Researcher: The target is small ribosomal subunit protein bS6 from a Latescibacteria bacterium: MQRIYEMVVVLDPQLEDEGREAAIGRIKDLLSARGGEVLSVEHWGVRRLAYEIRKRRQGYYILFFFRADGSTIPEFERNLNMDDAVLRHLIIVSEENPTAQEAA

The starting nanobody, numbered sequentially along its chain, is: QVQLVESGGGLVQAGGSLRLSCGASGTTSKFYFRGWYRQASGKQRELVASIYSNGAINYADSVKGRFTISRDNAKNTVYLQMNSLKPEDTAVYYCKASQYDGLIKEYYWGQGTQVTVSS

Co-folded model of the target and the binder:
Amino acid sequence: MQRIYEMVVVLDPQLEDEGREAAIGRIKDLLSARGGEVLSVEHWGVRRLAYEIRKRRQGYYILFFFRADGSTIPEFERNLNMDDAVLRHLIIVSEENPTAQEAA
Amino acid sequence: QVQLVESGGGLVQAGGSLRLSCGASGTTSKFYFRGWYRQASGKQRELVASIYSNGAINYADSVKGRFTISRDNAKNTVYLQMNSLKPEDTAVYYCKASQYDGLIKEYYWGQGTQVTVSS
């Protein structure tokens, strides 16, 4: 069953524009390879981390909305955890799309 | 603490117009989502219109062409222009806003404003 997800990705803040676009591309490729699709990408820019990760006190935050089968999420997260560009991520089922908004 | 306050509701005749406002206070953080919902008596709350920080807009089919969502970022306010109102639009209208504090998702609801459309 496909659902709409929200994902916040925290990238290495030292990546240049090309490195960030490459990371976004890898994320898009991982999802499309498993029948998913990125619906939108919003860059939030550099922000402070709540705690230090790999000697970084800042991260580059990006918000994704994507469609995917829930069964594919665990492997997708494993790939994110292994990607050196990705410091942290959070994935949740989106409540703001039309189907997710029915029960407020 | 964040507070959302709706205003602009009231009684209007069918075919009329109203403009709802939703102001936000208690935060300097940018909301990535602002939306209007409505709940008619005895029914589930439904999304009416939404706008994302990147400018993407969505409308429920039942209001397309009649309602327009807009925002004023300087005032941290979102609006819903409601034209060609029908008795079926009668409901309590709520605004919702969503933000992330780091990796923690937070969202807020206003207390609602009544819109009544008489035939």
């Amino acid at each position: 069953m496909q659902r709409i997800y929200e994902m916040v990705v925290v990238l290495d803040p030292q990546l240049e524009d090309e490195g960030r676009e490459a990371a976004i591309g890898r994320i898009k490729d991982l999802l499309s390879a498993r029948g998913g699709e990125v619906l939108s990408v919003e860059h939030w820019g550099v922000r402070r981390l709540a705690y230090e990760i790999r000697k970084r006190r800042q991260g580059y935050y990006i918000l994704f909305f994507f469609r995917a089968d829930g069964s594919t999420i665990p492997e997708f997260e494993r790939n994110l955890n292994m990607d050196d560009a990705v410091l942290r991520h959070l994935i949740i089922v989106s409540e703001e799309n039309p189907t997710a908004q029915e029960a407020a | 603490q964040v507070q959302l306050v709706e205003s602009g509701g009231g009684l209007v005749q069918a075919g009329g117009s109203l403009r709802l406002s939703c102001g936000a206070s208690g935060t300097t953080s940018k909301f990535y989502f602002r939306g209007w919902y409505r709940q008619a008596s005895g029914k589930q709350r439904e999304l009416v219109a939404s706008i994302y920080s990147n400018g993407a807009i969505n409308y429920a089919d039942s209001v397309k062409g009649r309602f327009t969502i807009s925002r004023d970022n300087a005032k941290n306010t979102v609006y819903l222009q409601m034209n060609s109102l029908k008795p079926e639009d009668t409901a309590v209208y709520y605004c919702k806003a969503s933000q992330y504090d780091g990796l923690i998702k937070e969202y807020y609801w206003g207390q609602g404003t009544q819109v009544t459309v008489s035939s």

Modeller: All structures and outcomes here are computed predictions, not measurements, and real binding may differ.

Researcher: The first round is Y32D/K105L. What do the original residues touch?

Modeller: Tyr32, in CDR1, hydrogen-bonds to target Glu6 and Glu96 and lies against Leu63 and Phe65. Lys105, in CDR3, forms salt bridges with both glutamates and touches Ile92. The variant ranks far lower, with no reliable placement. Adding an acid and removing a base near these glutamates is probably unfavorable.

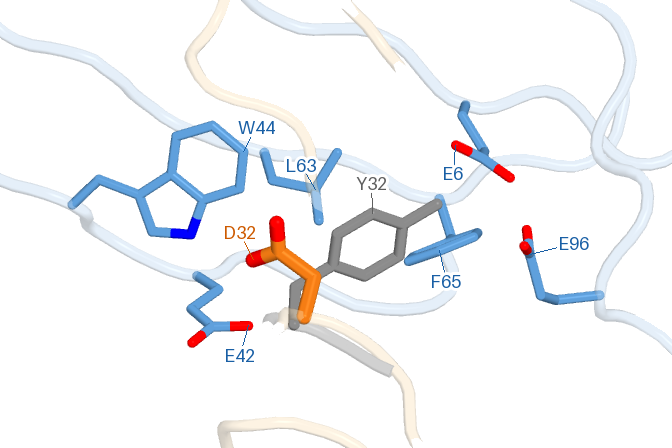
Y32D is overlaid on the earlier pose near target Glu6, Phe65 and Glu96, with the old side chain gray, the new one orange and target residues blue. The close-ups each come from a single predicted structure, whose polar contacts are dashed; the description keeps to bonds found in a majority of the models.

Researcher: What about L103Y in CDR3?

Modeller: Leu103 rests against target Val8 and Arg88. The modelled interaction gets much weaker, and the pose is uncertain. An aromatic ring may suit this spot less well than leucine.

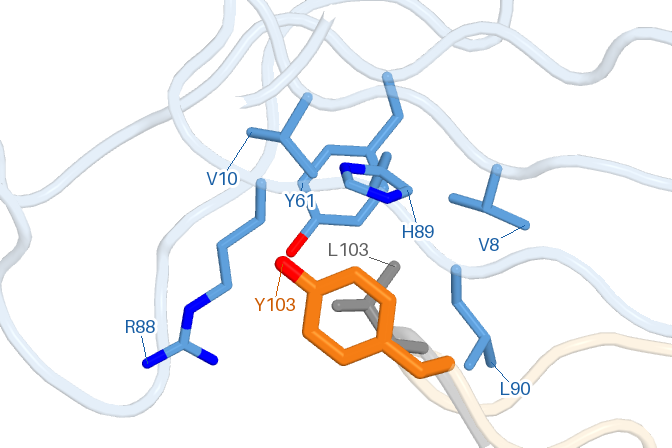
L103Y is shown with target Val8, Arg88 and Leu90.

Researcher: And L103W/K105R?

Modeller: These replace the leucine on target Val8 and the lysine bridging Glu6 and Glu96. Together they are expected to hurt badly, and no dependable pose emerges. Arginine keeps the charge, so size or shape may be responsible, at either position.

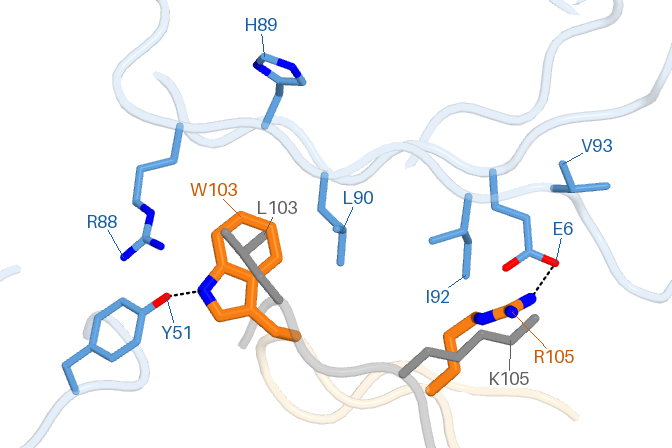
L103W/K105R is shown with target Glu6, Arg88 and Ile92.

Researcher: What does G102D do?

Modeller: Gly102, in CDR3, only grazes target Val8 and Tyr61. The mutant ranks higher and becomes the baseline. Asp102 touches target Ala50, hydrogen-bonds to Tyr61 and forms a salt bridge with Arg88. The gain probably comes from giving that arginine an oppositely charged partner.

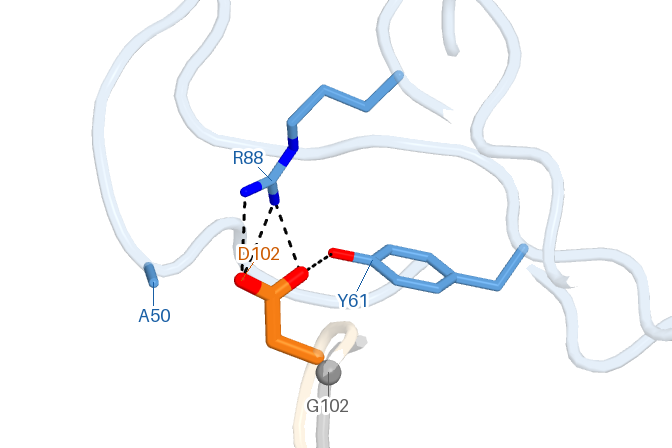
G102D is shown with target Ala50, Tyr61 and Arg88.

Researcher: How about F33Y in CDR1?

Modeller: Phe33 leans on target Glu96. The ranking is essentially unchanged, so the baseline stays. Tyrosine makes the same contact, and its hydroxyl seems to add nothing.

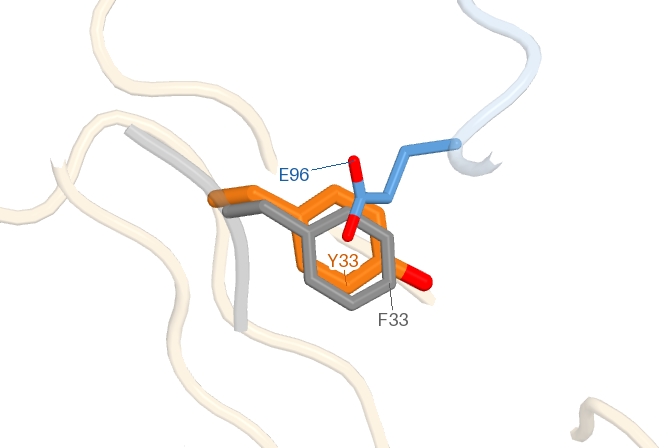
F33Y is shown with target Glu96.

Researcher: Next is Y32R/Y100Q.

Modeller: Tyr32 bonds to target Glu6 and Glu96 and now lies against Trp44, Leu63 and Phe65. Tyr100, in CDR3, bonds to Glu6 and covers Val8 and Trp44. This variant falls far below the baseline and cannot be placed with confidence. Flexible polar chains probably replace rings poorly on this hydrophobic patch.

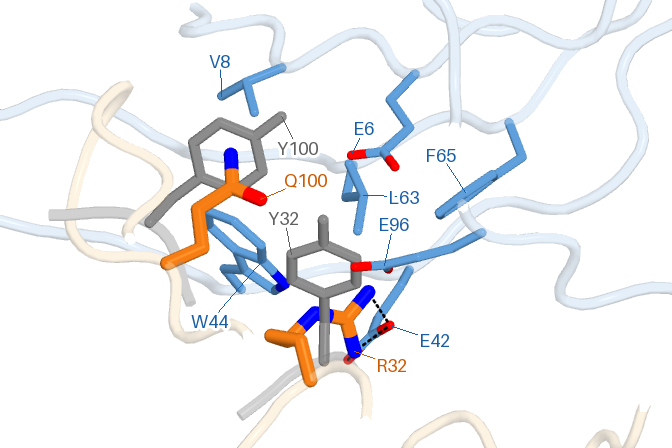
Y32R/Y100Q is shown with target Glu6, Val8, Trp44 and Phe65.

Researcher: What happens with Y107F?

Modeller: Tyr107, in CDR3, hydrogen-bonds to target Glu95. Removing its hydroxyl is expected to hurt. Phe107 makes no consistent contact, and the binder's Tyr32 loses its bond to target Glu96. The hydroxyl likely helps secure this acidic loop.

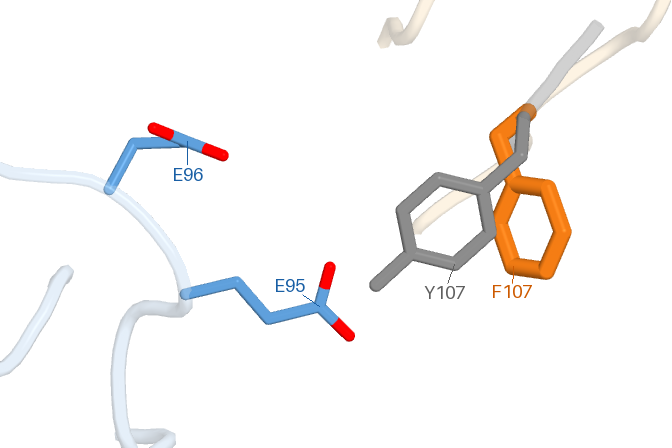
Y107F is shown with target Glu95 and Glu96.

Researcher: And F33Y/Y52R?

Modeller: Phe33 touches target Glu96. Tyr52, in CDR2, lies against target Phe65, Asn97 and Pro98 and bonds to the backbone of Glu96 and Asn97. The pair ranks about level with the baseline and is not kept. Tyr33 retains its contact, while Arg52 merely brushes Phe65. The contacts do not explain why that loss costs so little.

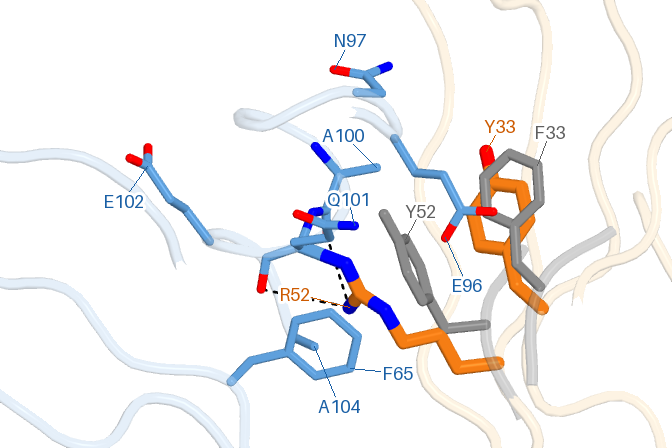
F33Y/Y52R is shown with target Phe65, Glu96 and Asn97.

Researcher: What about Y52F/S98N?

Modeller: Tyr52 has the contacts just described, and Ser98, in CDR3, hydrogen-bonds to target Glu96. The modelled interaction gets stronger, making this the new baseline. Phe52 gives up the backbone bonds but nestles against target Phe65, Glu96, Asn97 and Pro98, and Asn98 keeps the Glu96 bond. The binder's Ala56 gains contact with target Ala100, while its Tyr32 loses the Glu96 bond. The loop may fit better, but neither mutation can be credited alone.

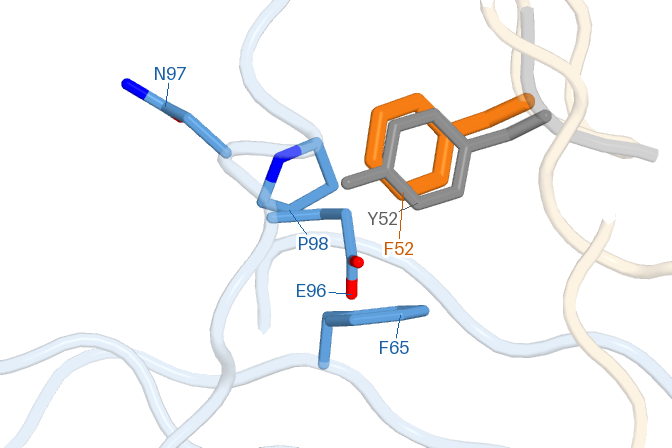
Y52F is shown with target Phe65, Glu96, Asn97 and Pro98.

Researcher: How does Y32D/S53D fare?

Modeller: Tyr32 bonds to target Glu6 and covers Trp44, Leu63 and Phe65, while Ser53, in CDR2, bonds to Glu42. The variant ranks much lower, without a trustworthy pose. Both aspartates would sit near target glutamates, so repulsion and the missing ring are plausible causes.

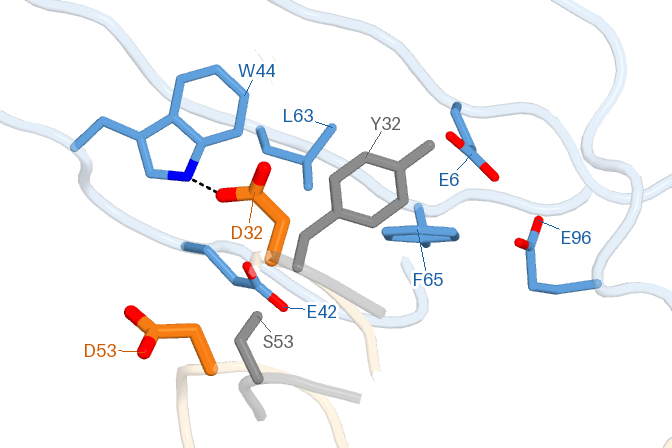
Y32D/S53D is shown with target Glu6, Glu42, Trp44 and Phe65.

Researcher: And F33I/L103M?

Modeller: Phe33 touches target Glu96, and Leu103 sits on Val8, Arg88 and Leu90. The modelled interaction weakens sharply. Met103 reaches target Val10 and His89 as well, but Ile33 has no stable contact. CDR1 contacts also rearrange, with Tyr32 losing target Glu6 and Leu63. That disruption may outweigh methionine's extra reach.

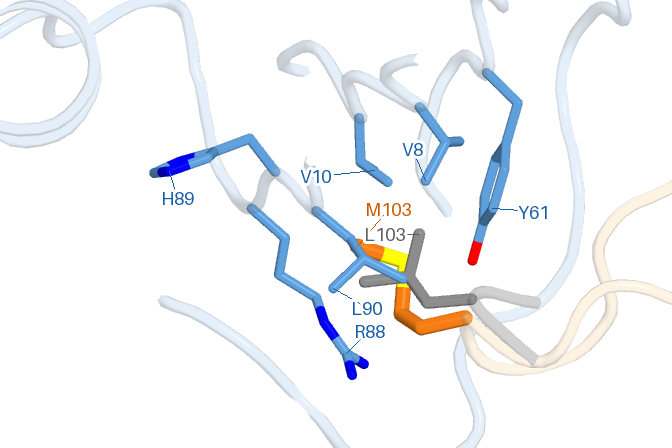
L103M is shown with target Val8, Val10, Arg88, His89 and Leu90.

Researcher: What about N58G/Y100L?

Modeller: Asn58, in CDR2, bonds to the backbone of target Asn97 and touches Gln101. Tyr100 bonds to target Glu6, covers Val8 and Trp44, and bonds through its backbone to Arg47. These mutations are expected to hurt greatly, and the placement is unreliable. Neither new residue can make side-chain hydrogen bonds, which probably matters.

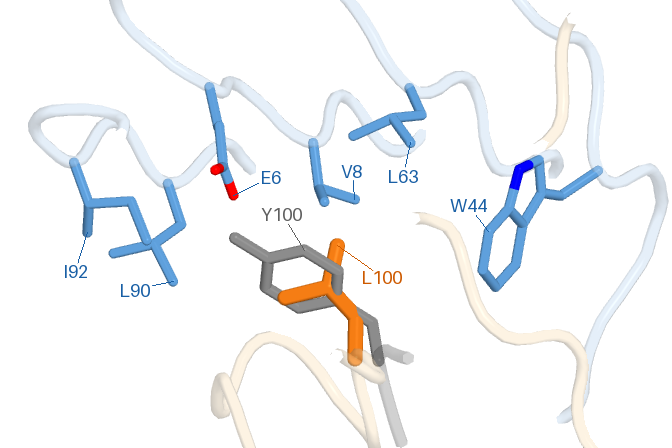
Y100L is shown with target Glu6, Val8 and Trp44.

Researcher: And N58G/L103Y?

Modeller: Asn58 holds target Asn97 and Gln101, and Leu103 meets Val8, Arg88 and Leu90. The result ranks far lower. Gly58 scarcely reaches Gln101, while Tyr103 keeps leucine's contacts and bonds to target Tyr51. Losing Asn58's bond may contribute, but L103Y also hurt alone, for reasons these contacts do not reveal.

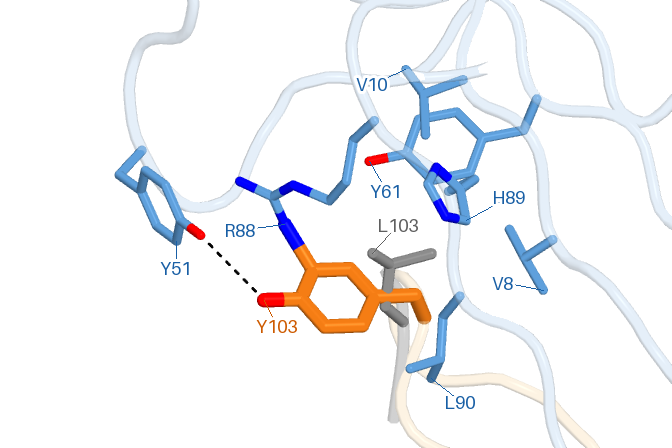
L103Y is shown with target Val8, Tyr51, Arg88 and Leu90.

Researcher: What does F33R/I57Q do?

Modeller: Phe33 rests on target Glu96, and Ile57, in CDR2, shares a backbone hydrogen bond with target Gln101. The modelled interaction becomes far weaker. Gln57 touches target Ala103 instead. Arg33 forms a salt bridge with Glu96, but the binder's Lys96 loses its own, so arginine may simply displace an existing partner. The binder's Lys30 also loses target Glu42, and its Asn58 loses Gln101.

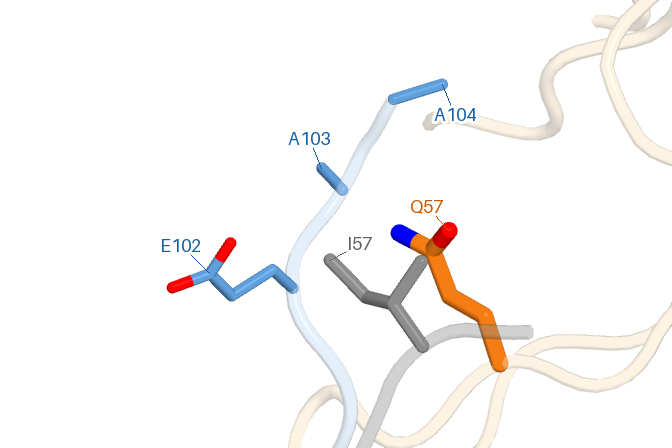
I57Q is shown with target Glu102, Ala103 and Ala104.

Researcher: How about N98F?

Modeller: Asn98 hydrogen-bonds to target Glu96. Phenylalanine is expected to hurt considerably. It touches Glu96 without bonding, and the binder's Tyr32, Ala56 and Asn58 lose contacts with target Glu6, Ala100 and Gln101, respectively. Since serine and asparagine both work in the model, this position seems to need a small hydrogen-bond donor.

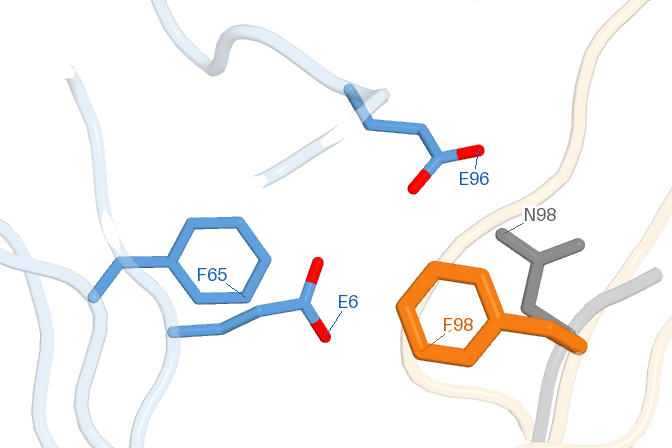
N98F is shown with target Glu6, Phe65 and Glu96.

Researcher: And Y32T/L103T?

Modeller: Tyr32 spans target Glu6, Trp44, Leu63 and Phe65, and Leu103 spans Val8, Arg88 and Leu90. This pair ranks lower. Thr32 keeps only Trp44 and Leu63, Thr103 keeps only Val8 and Leu90, and the binder's Tyr100 loses its backbone bond to target Arg47. The shorter side chains probably leave the surface less well covered.

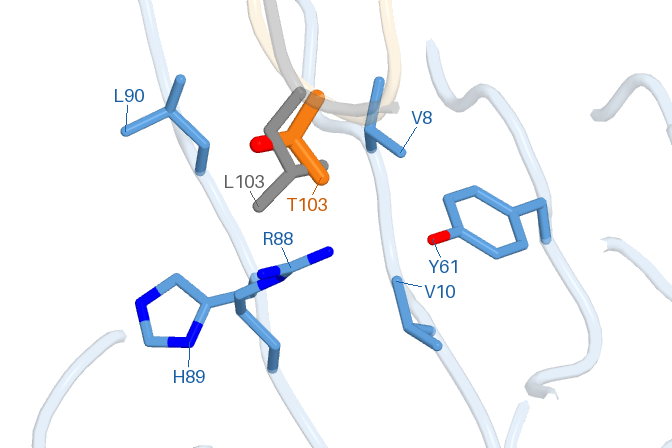
L103T is shown with target Val8, Arg88 and Leu90.

Researcher: What about F33Y/A56V?

Modeller: Phe33 touches target Glu96, and Ala56, in CDR2, touches Thr99 and Ala100. The combination is expected to help and becomes the baseline. Tyr33 keeps its contact, and Val56 lies against target Pro98 and Thr99, although the binder's Lys30 loses its salt bridge with Glu42. F33Y was neutral earlier, so valine's nonpolar contact with proline is the likelier cause, though A56V is not tested alone.

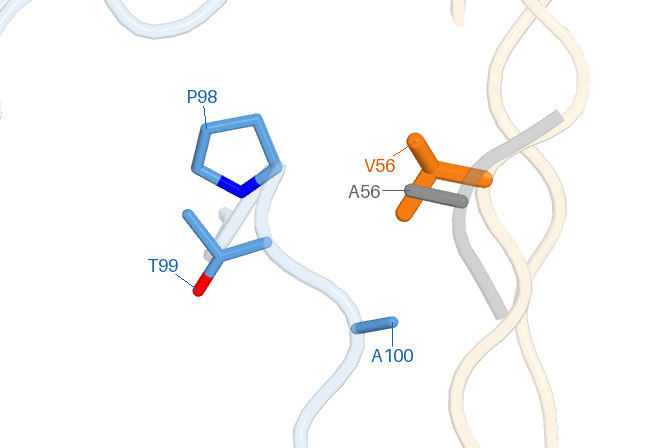
A56V is shown with target Pro98, Thr99 and Ala100.

Researcher: Which design is best overall?

Modeller: That one, carrying F33Y/Y52F/A56V/S98N/G102D. It ranks far higher than the start, and its predicted interface is moderately confident: QVQLVESGGGLVQAGGSLRLSCGASGTTSKFYYRGWYRQASGKQRELVASIFSNGVINYADSVKGRFTISRDNAKNTVYLQMNSLKPEDTAVYYCKANQYDDLIKEYYWGQGTQVTVSS

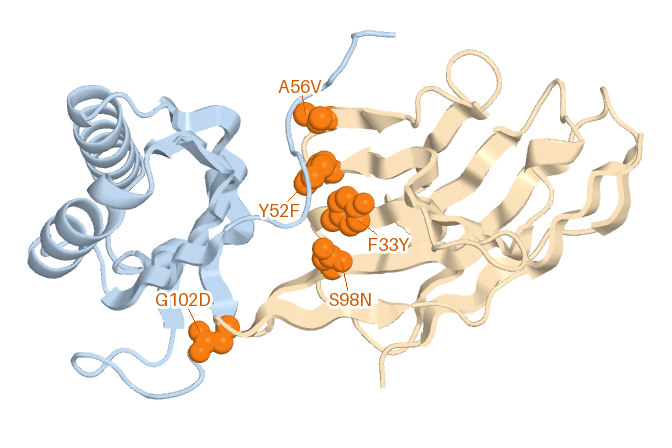
The final complex has the target in pale blue, the binder in pale orange and the changed side chains as orange spheres.

Researcher: What does this target want from a binder?

Modeller: The predictions favor tyrosines at binder positions 32 and 100, covering the hydrophobic strands around target Val8, Trp44, Leu63 and Phe65 while bonding to Glu6, although both are only ever replaced in pairs of mutations. They also favor leucine at 103, with aspartate at 102 facing target Arg88.

The target's glutamates are best met by donors and positive charges: binder Ser53 for Glu42, Tyr107 for Glu95, Lys96 and a small polar residue at 98 for Glu96, and Lys105 for both Glu6 and Glu96. Along the target's loop from Glu96 to Gln101, the preferred design has rings at binder positions 33 and 52, valine at 56 and Asn58 bonding to the backbone.

The predictions argue against acids near those glutamates, aromatic rings at 98 or 103, removing Tyr107's hydroxyl, and gaining new contacts at the expense of established ones.